# Designing a minibinder against a DUF1249 domain-containing protein

The target is a DUF1249 domain-containing protein from Gammaproteobacteria.

Target sequence: MDLANPKTLLRLGRPESFSGLMNLVDENYQRFQRLAPDYPLPFDTAVSRSESDFDLYLTVLERCRYTTTVHLTYRFSAGENTWRADPDVTLRLYHDAGVAEVVDSCRSRCDFLQDIDPQVGGWLQRQHARNLMVYKWLGYLLQHGHGFAMAARPRT

Starting minibinder sequence: MSEFDPELTPAARREIIRIGDEFLAQGPTRDELEEFLEDFAEENANNRALIYSLGKYVMRRFRQQ

Backbone model:
Amino acid sequence: MDLANPKTLLRLGRPESFSGLMNLVDENYQRFQRLAPDYPLPFDTAVSRSESDFDLYLTVLERCRYTTTVHLTYRFSAGENTWRADPDVTLRLYHDAGVAEVVDSCRSRCDFLQDIDPQVGGWLQRQHARNLMVYKWLGYLLQHGHGFAMAARPRT
Amino acid sequence: MSEFDPELTPAARREIIRIGDEFLAQGPTRDELEEFLEDFAEENANNRALIYSLGKYVMRRFRQQ
């Protein structure tokens, strides 16, 4: 699904509308489930390798009764034994609602967007933009054969 | 790190059903649905679980009418 396509945007509702955001977070949950289909996730950390993309790192940050929070990133060397995580995304999965949203983390922030003042209407616009970026990125990851399924992963 | 924002209590879940059912009983249009949900999200911006759970419930029920 190409979100630059006007027909796709019409199907997702108005740009920056509540229904548009709901469609994105619904789709992000489904895309994440395709990427990591086992529930509860059977690992605390995992690496997905692809012949056509960078190594993808997943870390489970928090496990609650109805939510899971994960960190998903590439890692690039930034010199002197340091790492640049980019994109560097924290997702909160709401299993009872079947949605996944981008959240802030003290570990990193999405460099794709600046923080927007959370005034009336401001958080909706900010969340729409952040979750649209993740929607595109998860689609790219799936297209490049990334995955964390235990049954499909090669044994070490 | 904090679990307080991600989880709904059983009381909050009952409140979602009450609020959603009351709104839907009015026979709203699609535009009225959007306005209602946006207003709710603005009033509850710091409780994402509440916003998404209400939105999911109400949007699902609206489509079933």
């Amino acid at each position: 699904m190409d979100l630059a396509n006007p027909k796709t945007l019409l199907r997702l509702g108005r740009p920056e509308s509540f229904s548009g955001l709901m469609n994105l977070v619904d789709e992000n949950y489904q895309r994440f489930q395709r990427l990591a289909p086992d529930y509860p996730l059977p690992f605390d950390t995992a690496v997905s390798r692809s012949e056509s993309d960078f190594d993808l790192y997943l870390t489970v940050l928090e496990r609650c009764r109805y939510t899971t929070t994960v960190h998903l990133t590439y890692r690039f060397s930034a010199g002197e034994n340091t790492w640049r995580a980019d994109p560097d995304v924290t997702l909160r999965l709401y299993h009872d609602a079947g949605v996944a949203e981008v959240v802030d983390s003290c570990r990193s922030r999405c460099d794709f967007l600046q923080d927007i003042d959370p005034q009336v209407g401001g958080w909706l616009q900010r969340q729409h933009a952040r979750n649209l970026m993740v929607y595109k990125w998860l689609g790219y990851l799936l297209q490049h054969g990334h995955g964390f399924a235990m049954a499909a992963r090669p044994r070490t | 790190m904090s679990e307080f924002d991600p989880e709904l209590t059983p009381a909050a879940r009952r409140e979602i059903i009450r609020i959603g059912d009351e709104f839907l009983a009015q026979g709203p249009t699609r535009d009225e649905l959007e306005e209602f949900l946006e207003d709710f999200a603005e009033e509850n911006a710091n409780n994402r679980a509440l916003i998404y759970s209400l939105g999911k419930y109400v949007m699902r029920r609206f489509r079933q009418q």

All structures and effects on binding described here are computed, and none has been observed experimentally.

## The helices facing target F18 and M22

The first variant makes three substitutions in the binder: E to R at position 7, E to K at position 34 and E to Y at position 38. Its predicted binding is much worse than that of the template, the best design so far, which here is the starting sequence. In the template, loop residue E7 hydrogen-bonds to target T67, while E34 and E38 in helix 2 hydrogen-bond to the backbone of target S19 and F18. The variant has no reliable docking position. Carboxylates are good acceptors for backbone NH groups, so removing them may be costly, but the individual effects cannot be separated.

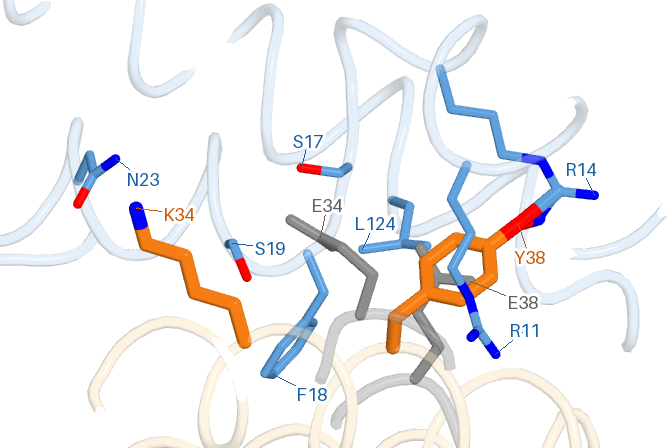
E to Y at position 38 and E to K at position 34 near target S17, F18, S19 and L124, with old side chains in gray, new ones in orange and target residues in blue. These views use one predicted model apiece and draw its polar contacts as dashes; a bond that most other predictions lack is treated as absent in the text.

When Y to T at position 52 is modeled, the complex is strongly destabilized. Binder Y52, in helix 3, lies against target M22, V25, Y94, V99 and E101, and hydrogen-bonds to E101. With threonine, the binder cannot be placed with confidence. Threonine keeps a hydroxyl but is probably too short to cover this largely nonpolar surface.

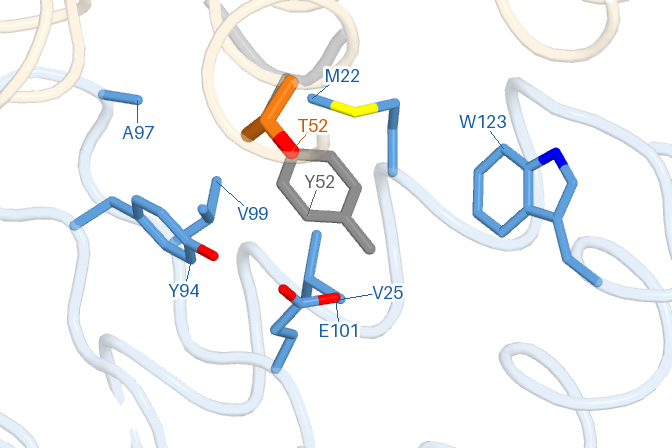
Y to T at position 52, overlaid on the template's pose, with target M22, V25, Y94, V99 and E101.

The next variant combines M to F at position 1, Y to M at position 52 and M to L at position 59. The short version: likely worse binding. The binder shifts, and its M52 meets target F18, L21, M22 and W123 without the tyrosine's bond to E101. Binder L59 keeps target F18 and M22 but loses S19, and F1 finds no lasting partner. Methionine can offer nonpolar packing but no ring or hydroxyl, which may account for part of the decline.

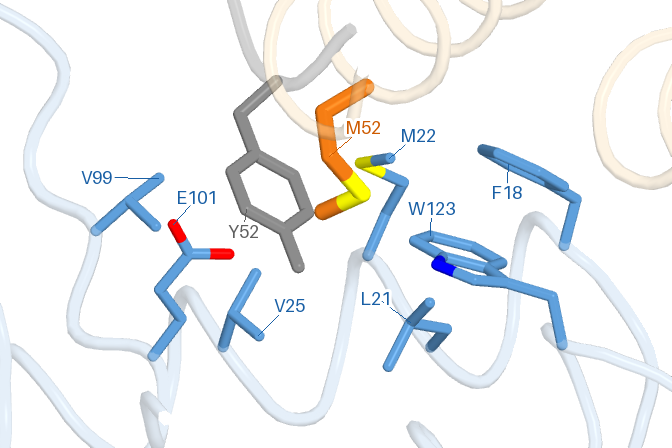
Y to M at position 52, with target F18, L21, M22, E101 and W123.

After K to I at position 56, binding is predicted to be worse than the template's. This helix 3 lysine forms a salt bridge with target D26 and a hydrogen bond to the backbone of target A97. Isoleucine rests against target M22 and V99 instead. The nonpolar contact apparently does not repay the loss of a well-placed charge.

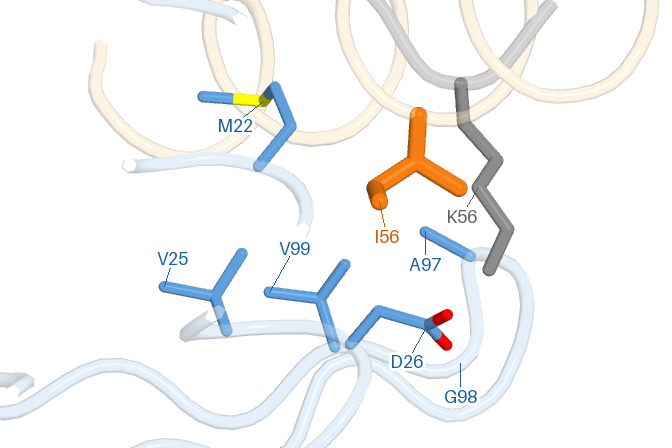
K to I at position 56, with target M22, D26, A97 and V99.

Modeling M to I at position 1, R to Q at position 30 and Y to Q at position 52 together greatly destabilizes the complex. No dependable binding arrangement emerges. Binder M1 and R30 only graze the target in the template, so the loss of Y52 is the likeliest cause, although it is not isolated here. Glutamine, like threonine and methionine, lacks a broad aromatic face.

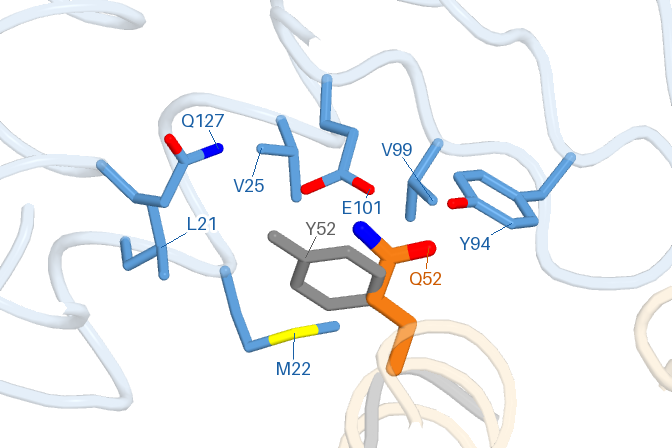
Y to Q at position 52, overlaid on the template's pose, with target M22, V25, Y94, V99 and E101.

For M to Y at position 59, the forecast is weaker binding. Binder M59, in helix 3, fits against target F18, S19 and M22. Tyrosine loses F18, and the binder moves, separating its Y52 from target M22 and its E7 from target Y66. A rigid ring seems harder to accommodate here than a flexible chain.

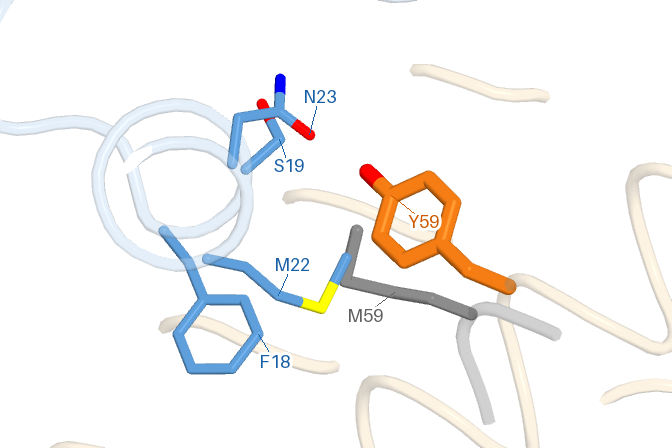
M to Y at position 59, with target F18, S19 and M22.

## Contacts with target Y94, F18 and W123

With A to H at position 49, predicted binding is better than that of the template. The alanine in helix 3 touches only target Y94. Histidine keeps that contact and also reaches target D96, forming a hydrogen bond. Its ring plausibly suits a spot where an aromatic residue adjoins an acid. This variant becomes the template.

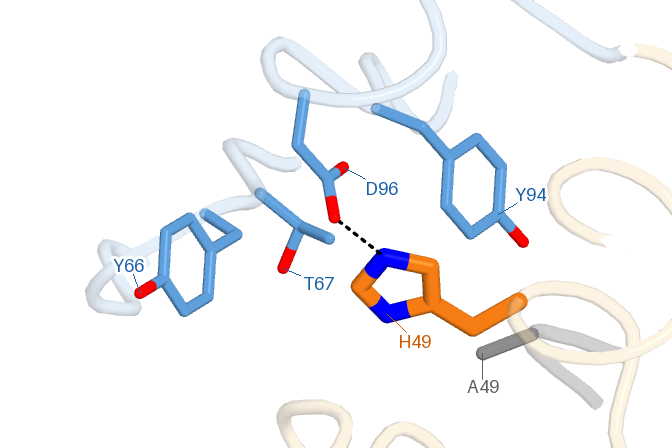
A to H at position 49, with target Y94 and D96.

When H to Y at position 49 is modeled, the complex is much less stable. Tyrosine still lies against target Y94 but no longer engages D96. An aromatic ring alone therefore seems insufficient: histidine's smaller size and the placement of its hydrogen-bond donor probably matter.

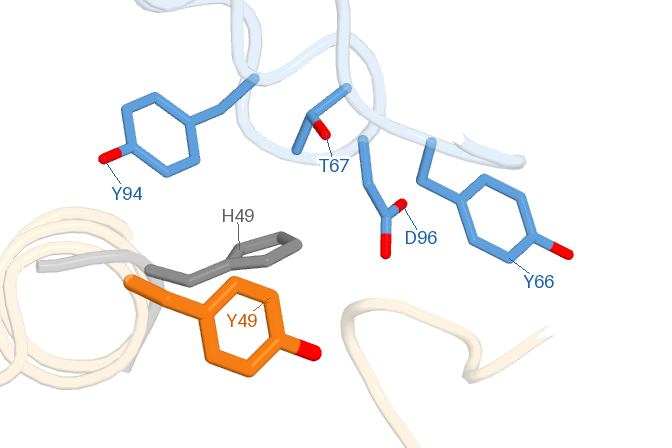
H to Y at position 49, with target Y94 and D96.

In brief, L to I at position 37 is likely to bind much worse. Both side chains contact target F18 from helix 2, although binder A41 loses its own contact with F18 in the variant. That small difference does not explain so large an effect. Isoleucine branches closer to the backbone and may fit this helical position less well.

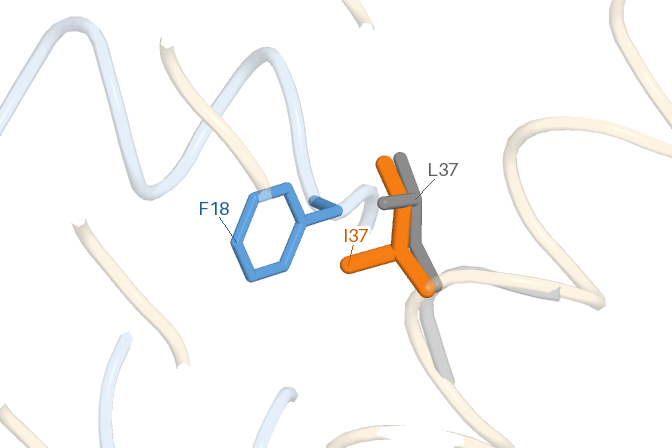
L to I at position 37, with the template binder overlaid on the new pose beside target F18.

Binding after A to P at position 45 is predicted to surpass that of the template. In the loop between helices 2 and 3, alanine only brushes target W123, whereas proline settles against it. Binder F4 also gains contacts with target E62, T69 and T90. Proline often pairs well with aromatic rings and may stiffen the loop, though its link to the distant F4 is unclear. The substitution is carried forward.

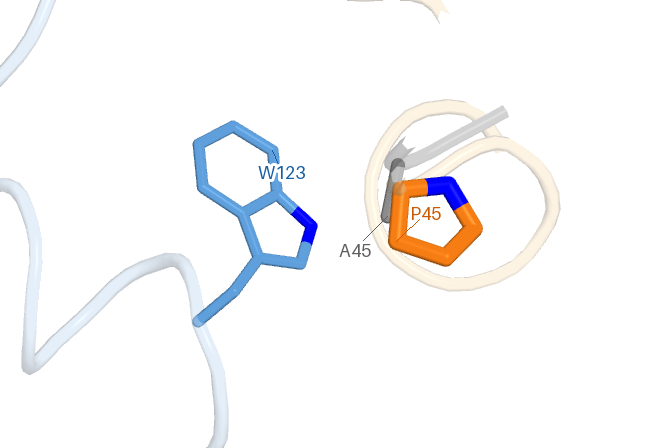
A to P at position 45, with target W123.

## The N-terminal loop and its surroundings

Modeled on this template, E to D at position 7 destabilizes the complex. Binder E7 lies along target C64 through T67, hydrogen-bonding to the backbone of R65, Y66 and T67 and to the T67 side chain. Aspartate keeps those bonds but loses the packing against T67, and binder F4 gives up its recent contacts. The shorter side chain may require the binder's loop to sit differently.

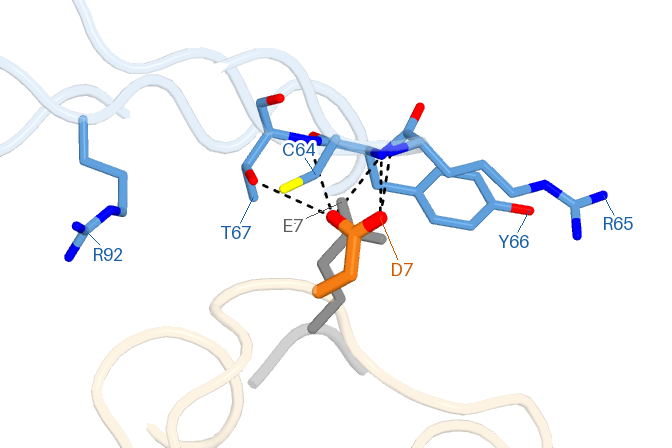
E to D at position 7, with target C64, R65, Y66 and T67.

Another variant combines E to F at position 3, E to A at position 7 and L to F at position 37. The likely result is far worse binding. Binder F3 loses the glutamate's contact with target S105, and F37 stays against target F18. Binder A7 cannot make the carboxylate's hydrogen bonds and touches target H95 instead, as the whole binder shifts. Losing that polar anchor is a plausible cause, but the phenylalanines may contribute.

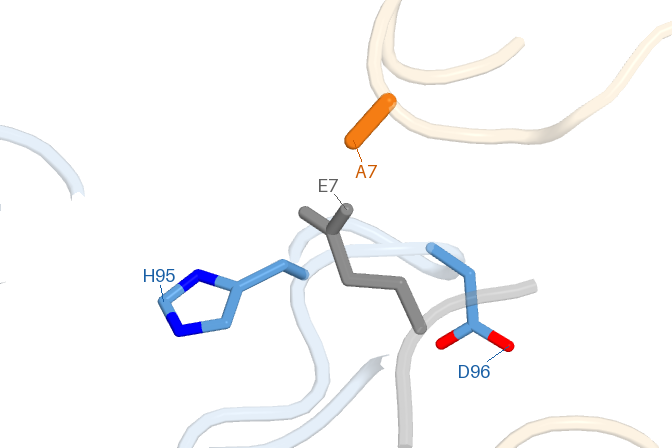
E to A at position 7, with the template binder overlaid on the new pose near target H95 and D96.

With E to D at position 7, R to S at position 48 and S to R at position 53, binding is expected to be better than the template's. Binder D7 retains the hydrogen bonds to the target loop. In helix 3, S48 hydrogen-bonds to target E101, replacing arginine's salt bridge there and giving up its contact with target W123. Where S53 hardly reached the target, R53 lies against Y94 and D96, forms a salt bridge with D96 and hydrogen-bonds to T67. Binder F4 loses its contacts, but binder P6 gains target R92, and binder L8 gains target Y66 and D96.

Because D7 alone was unfavorable, the gain probably comes from the helix 3 substitutions or from the combination. All three enter the template.

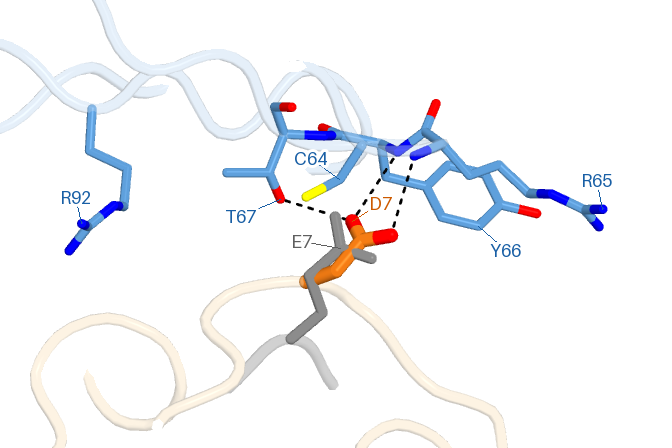
E to D at position 7, with target C64, R65, Y66, T67 and R92.

## Side chains facing target W123, Y66 and D96

When E to D at position 42 is modeled, the stability of the complex is essentially unaffected. Binder E42, in helix 2, contacts target G122 and W123 and hydrogen-bonds to the W123 backbone. Aspartate scarcely reaches either, while binder E34 gains contact with target F18. The lost bond may be worth little, or may be offset. The template keeps E42.

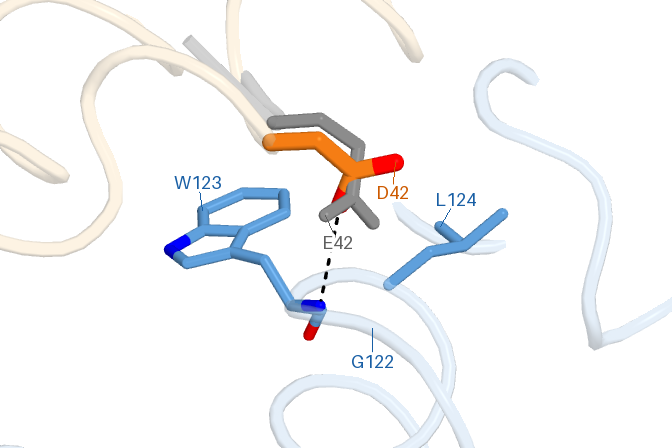
E to D at position 42, with target G122 and W123.

The short version for R to Q at position 13: likely no change in binding. This helix 1 arginine formed a salt bridge with target D96 in the starting design, but now only skims target Y66. Glutamine makes no persistent contact, so little appears to be lost, and the template stands.

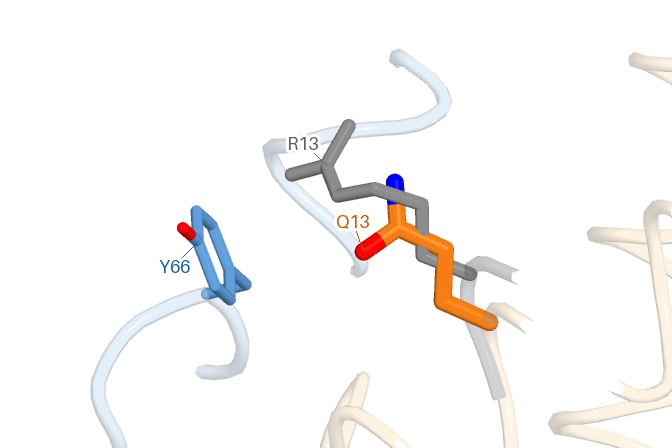
R to Q at position 13, with target Y66.

Predicted binding after R to M at position 53 falls below that of the template. Methionine touches target D96 and A97 but lacks the salt bridge, the hydrogen bond to T67 and the contact with Y94. Binder L8 also leaves target Y66 and D96. Since both side chains are long and flexible, the comparison suggests that arginine's charged, hydrogen-bonding tip is what suits this site.

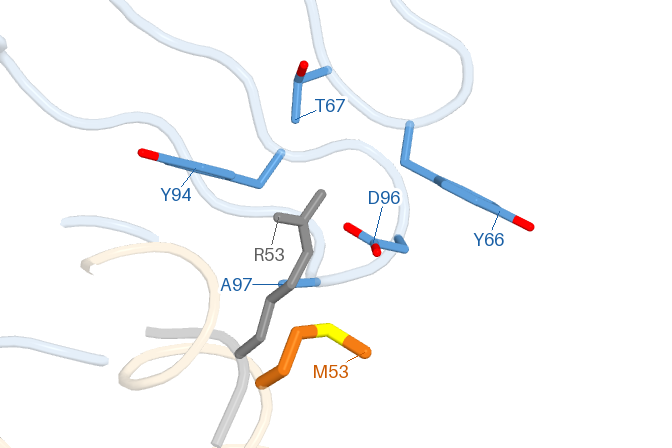
R to M at position 53, with target T67, Y94, D96 and A97.

Modeling R to K at position 13 leaves the complex about as stable as before. Lysine has no regular partner on the target, although binder D7 picks up a contact with target R65. With or without a positive charge, position 13 seems to contribute little, and R13 is retained.

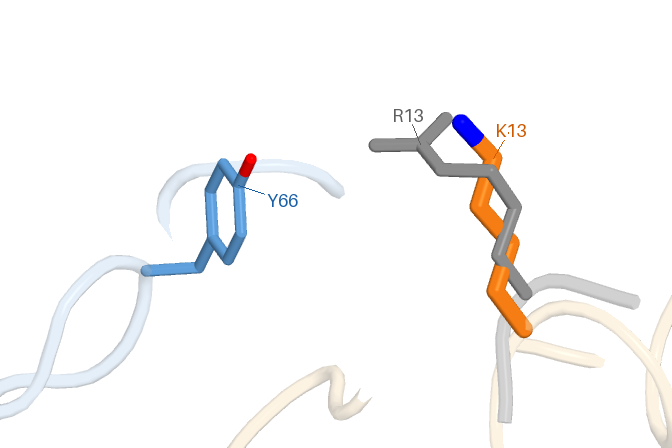
R to K at position 13, with target Y66.

For P to N at position 6, D to W at position 7 and L to F at position 8, the prediction is much weaker binding. Binder N6 loses proline's contacts with target T67 and R92. Binder W7 touches target R92 but makes none of aspartate's hydrogen bonds, and F8 only grazes target Y66 and D96, where leucine sat closely. Larger side chains apparently cannot replace this loop's fit, though no single substitution can be blamed.

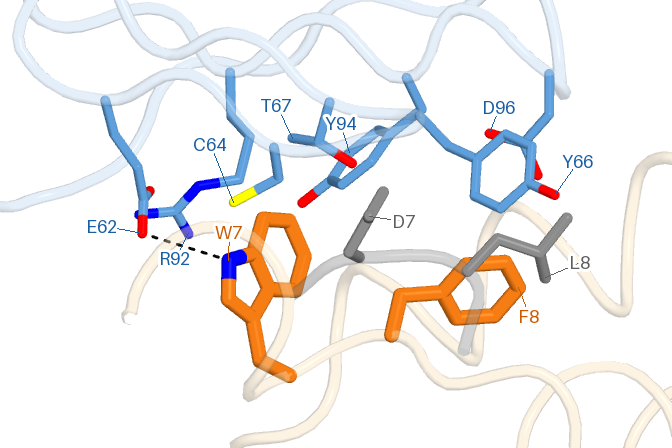
D to W at position 7 and L to F at position 8, with the template binder overlaid on the new pose near target Y66, T67, R92 and D96.

## The interface as a whole

The best design carries E to D at position 7, A to P at position 45, R to S at position 48, A to H at position 49 and S to R at position 53. It is predicted to bind far better than the starting design, with a confidently modeled interface.

Final sequence: MSEFDPDLTPAARREIIRIGDEFLAQGPTRDELEEFLEDFAEENPNNSHLIYRLGKYVMRRFRQQ

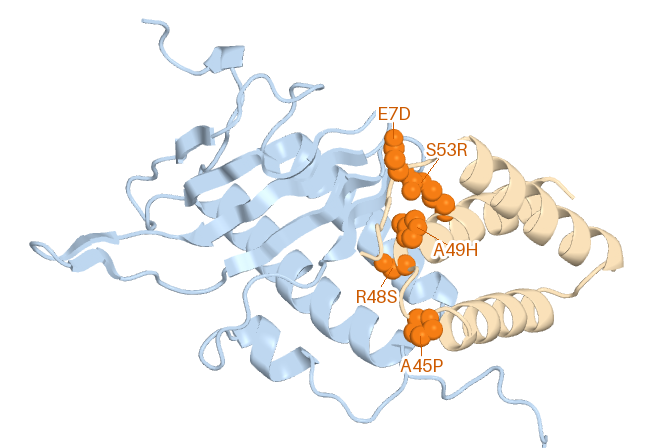
The final complex, with the target in pale blue, the binder in pale orange and side chains that differ from the start as orange spheres.

The predictions favor a binder that covers the target's nonpolar surface around F18, M22, V25 and W123 with closely fitting side chains. That means tyrosine at binder position 52, leucine at 37, methionine at 59 and proline at 45. Binder I51 also lies on this surface, although it was never varied.

Around that patch, the predictions favor well-placed polar groups: lysine at binder position 56 for target D26 and the A97 backbone, and arginine at 53 for target D96 and T67. Histidine is preferred at 49 beside target Y94, though its bond to D96 is absent from the final model. Binder position 7 appears to need a carboxylate for the target backbone from R65 to T67, with the choice of acid depending on the surrounding sequence. Binder E34 and E38 also seem worth keeping, on the weaker evidence of a combined substitution.

Position 13 tolerates glutamine or lysine, and position 42 tolerates aspartate. The models argue against shrinking binder Y52, putting tyrosine at 49 or 59, putting isoleucine at 37, and trading the charges at 7, 53 or 56 for nonpolar side chains.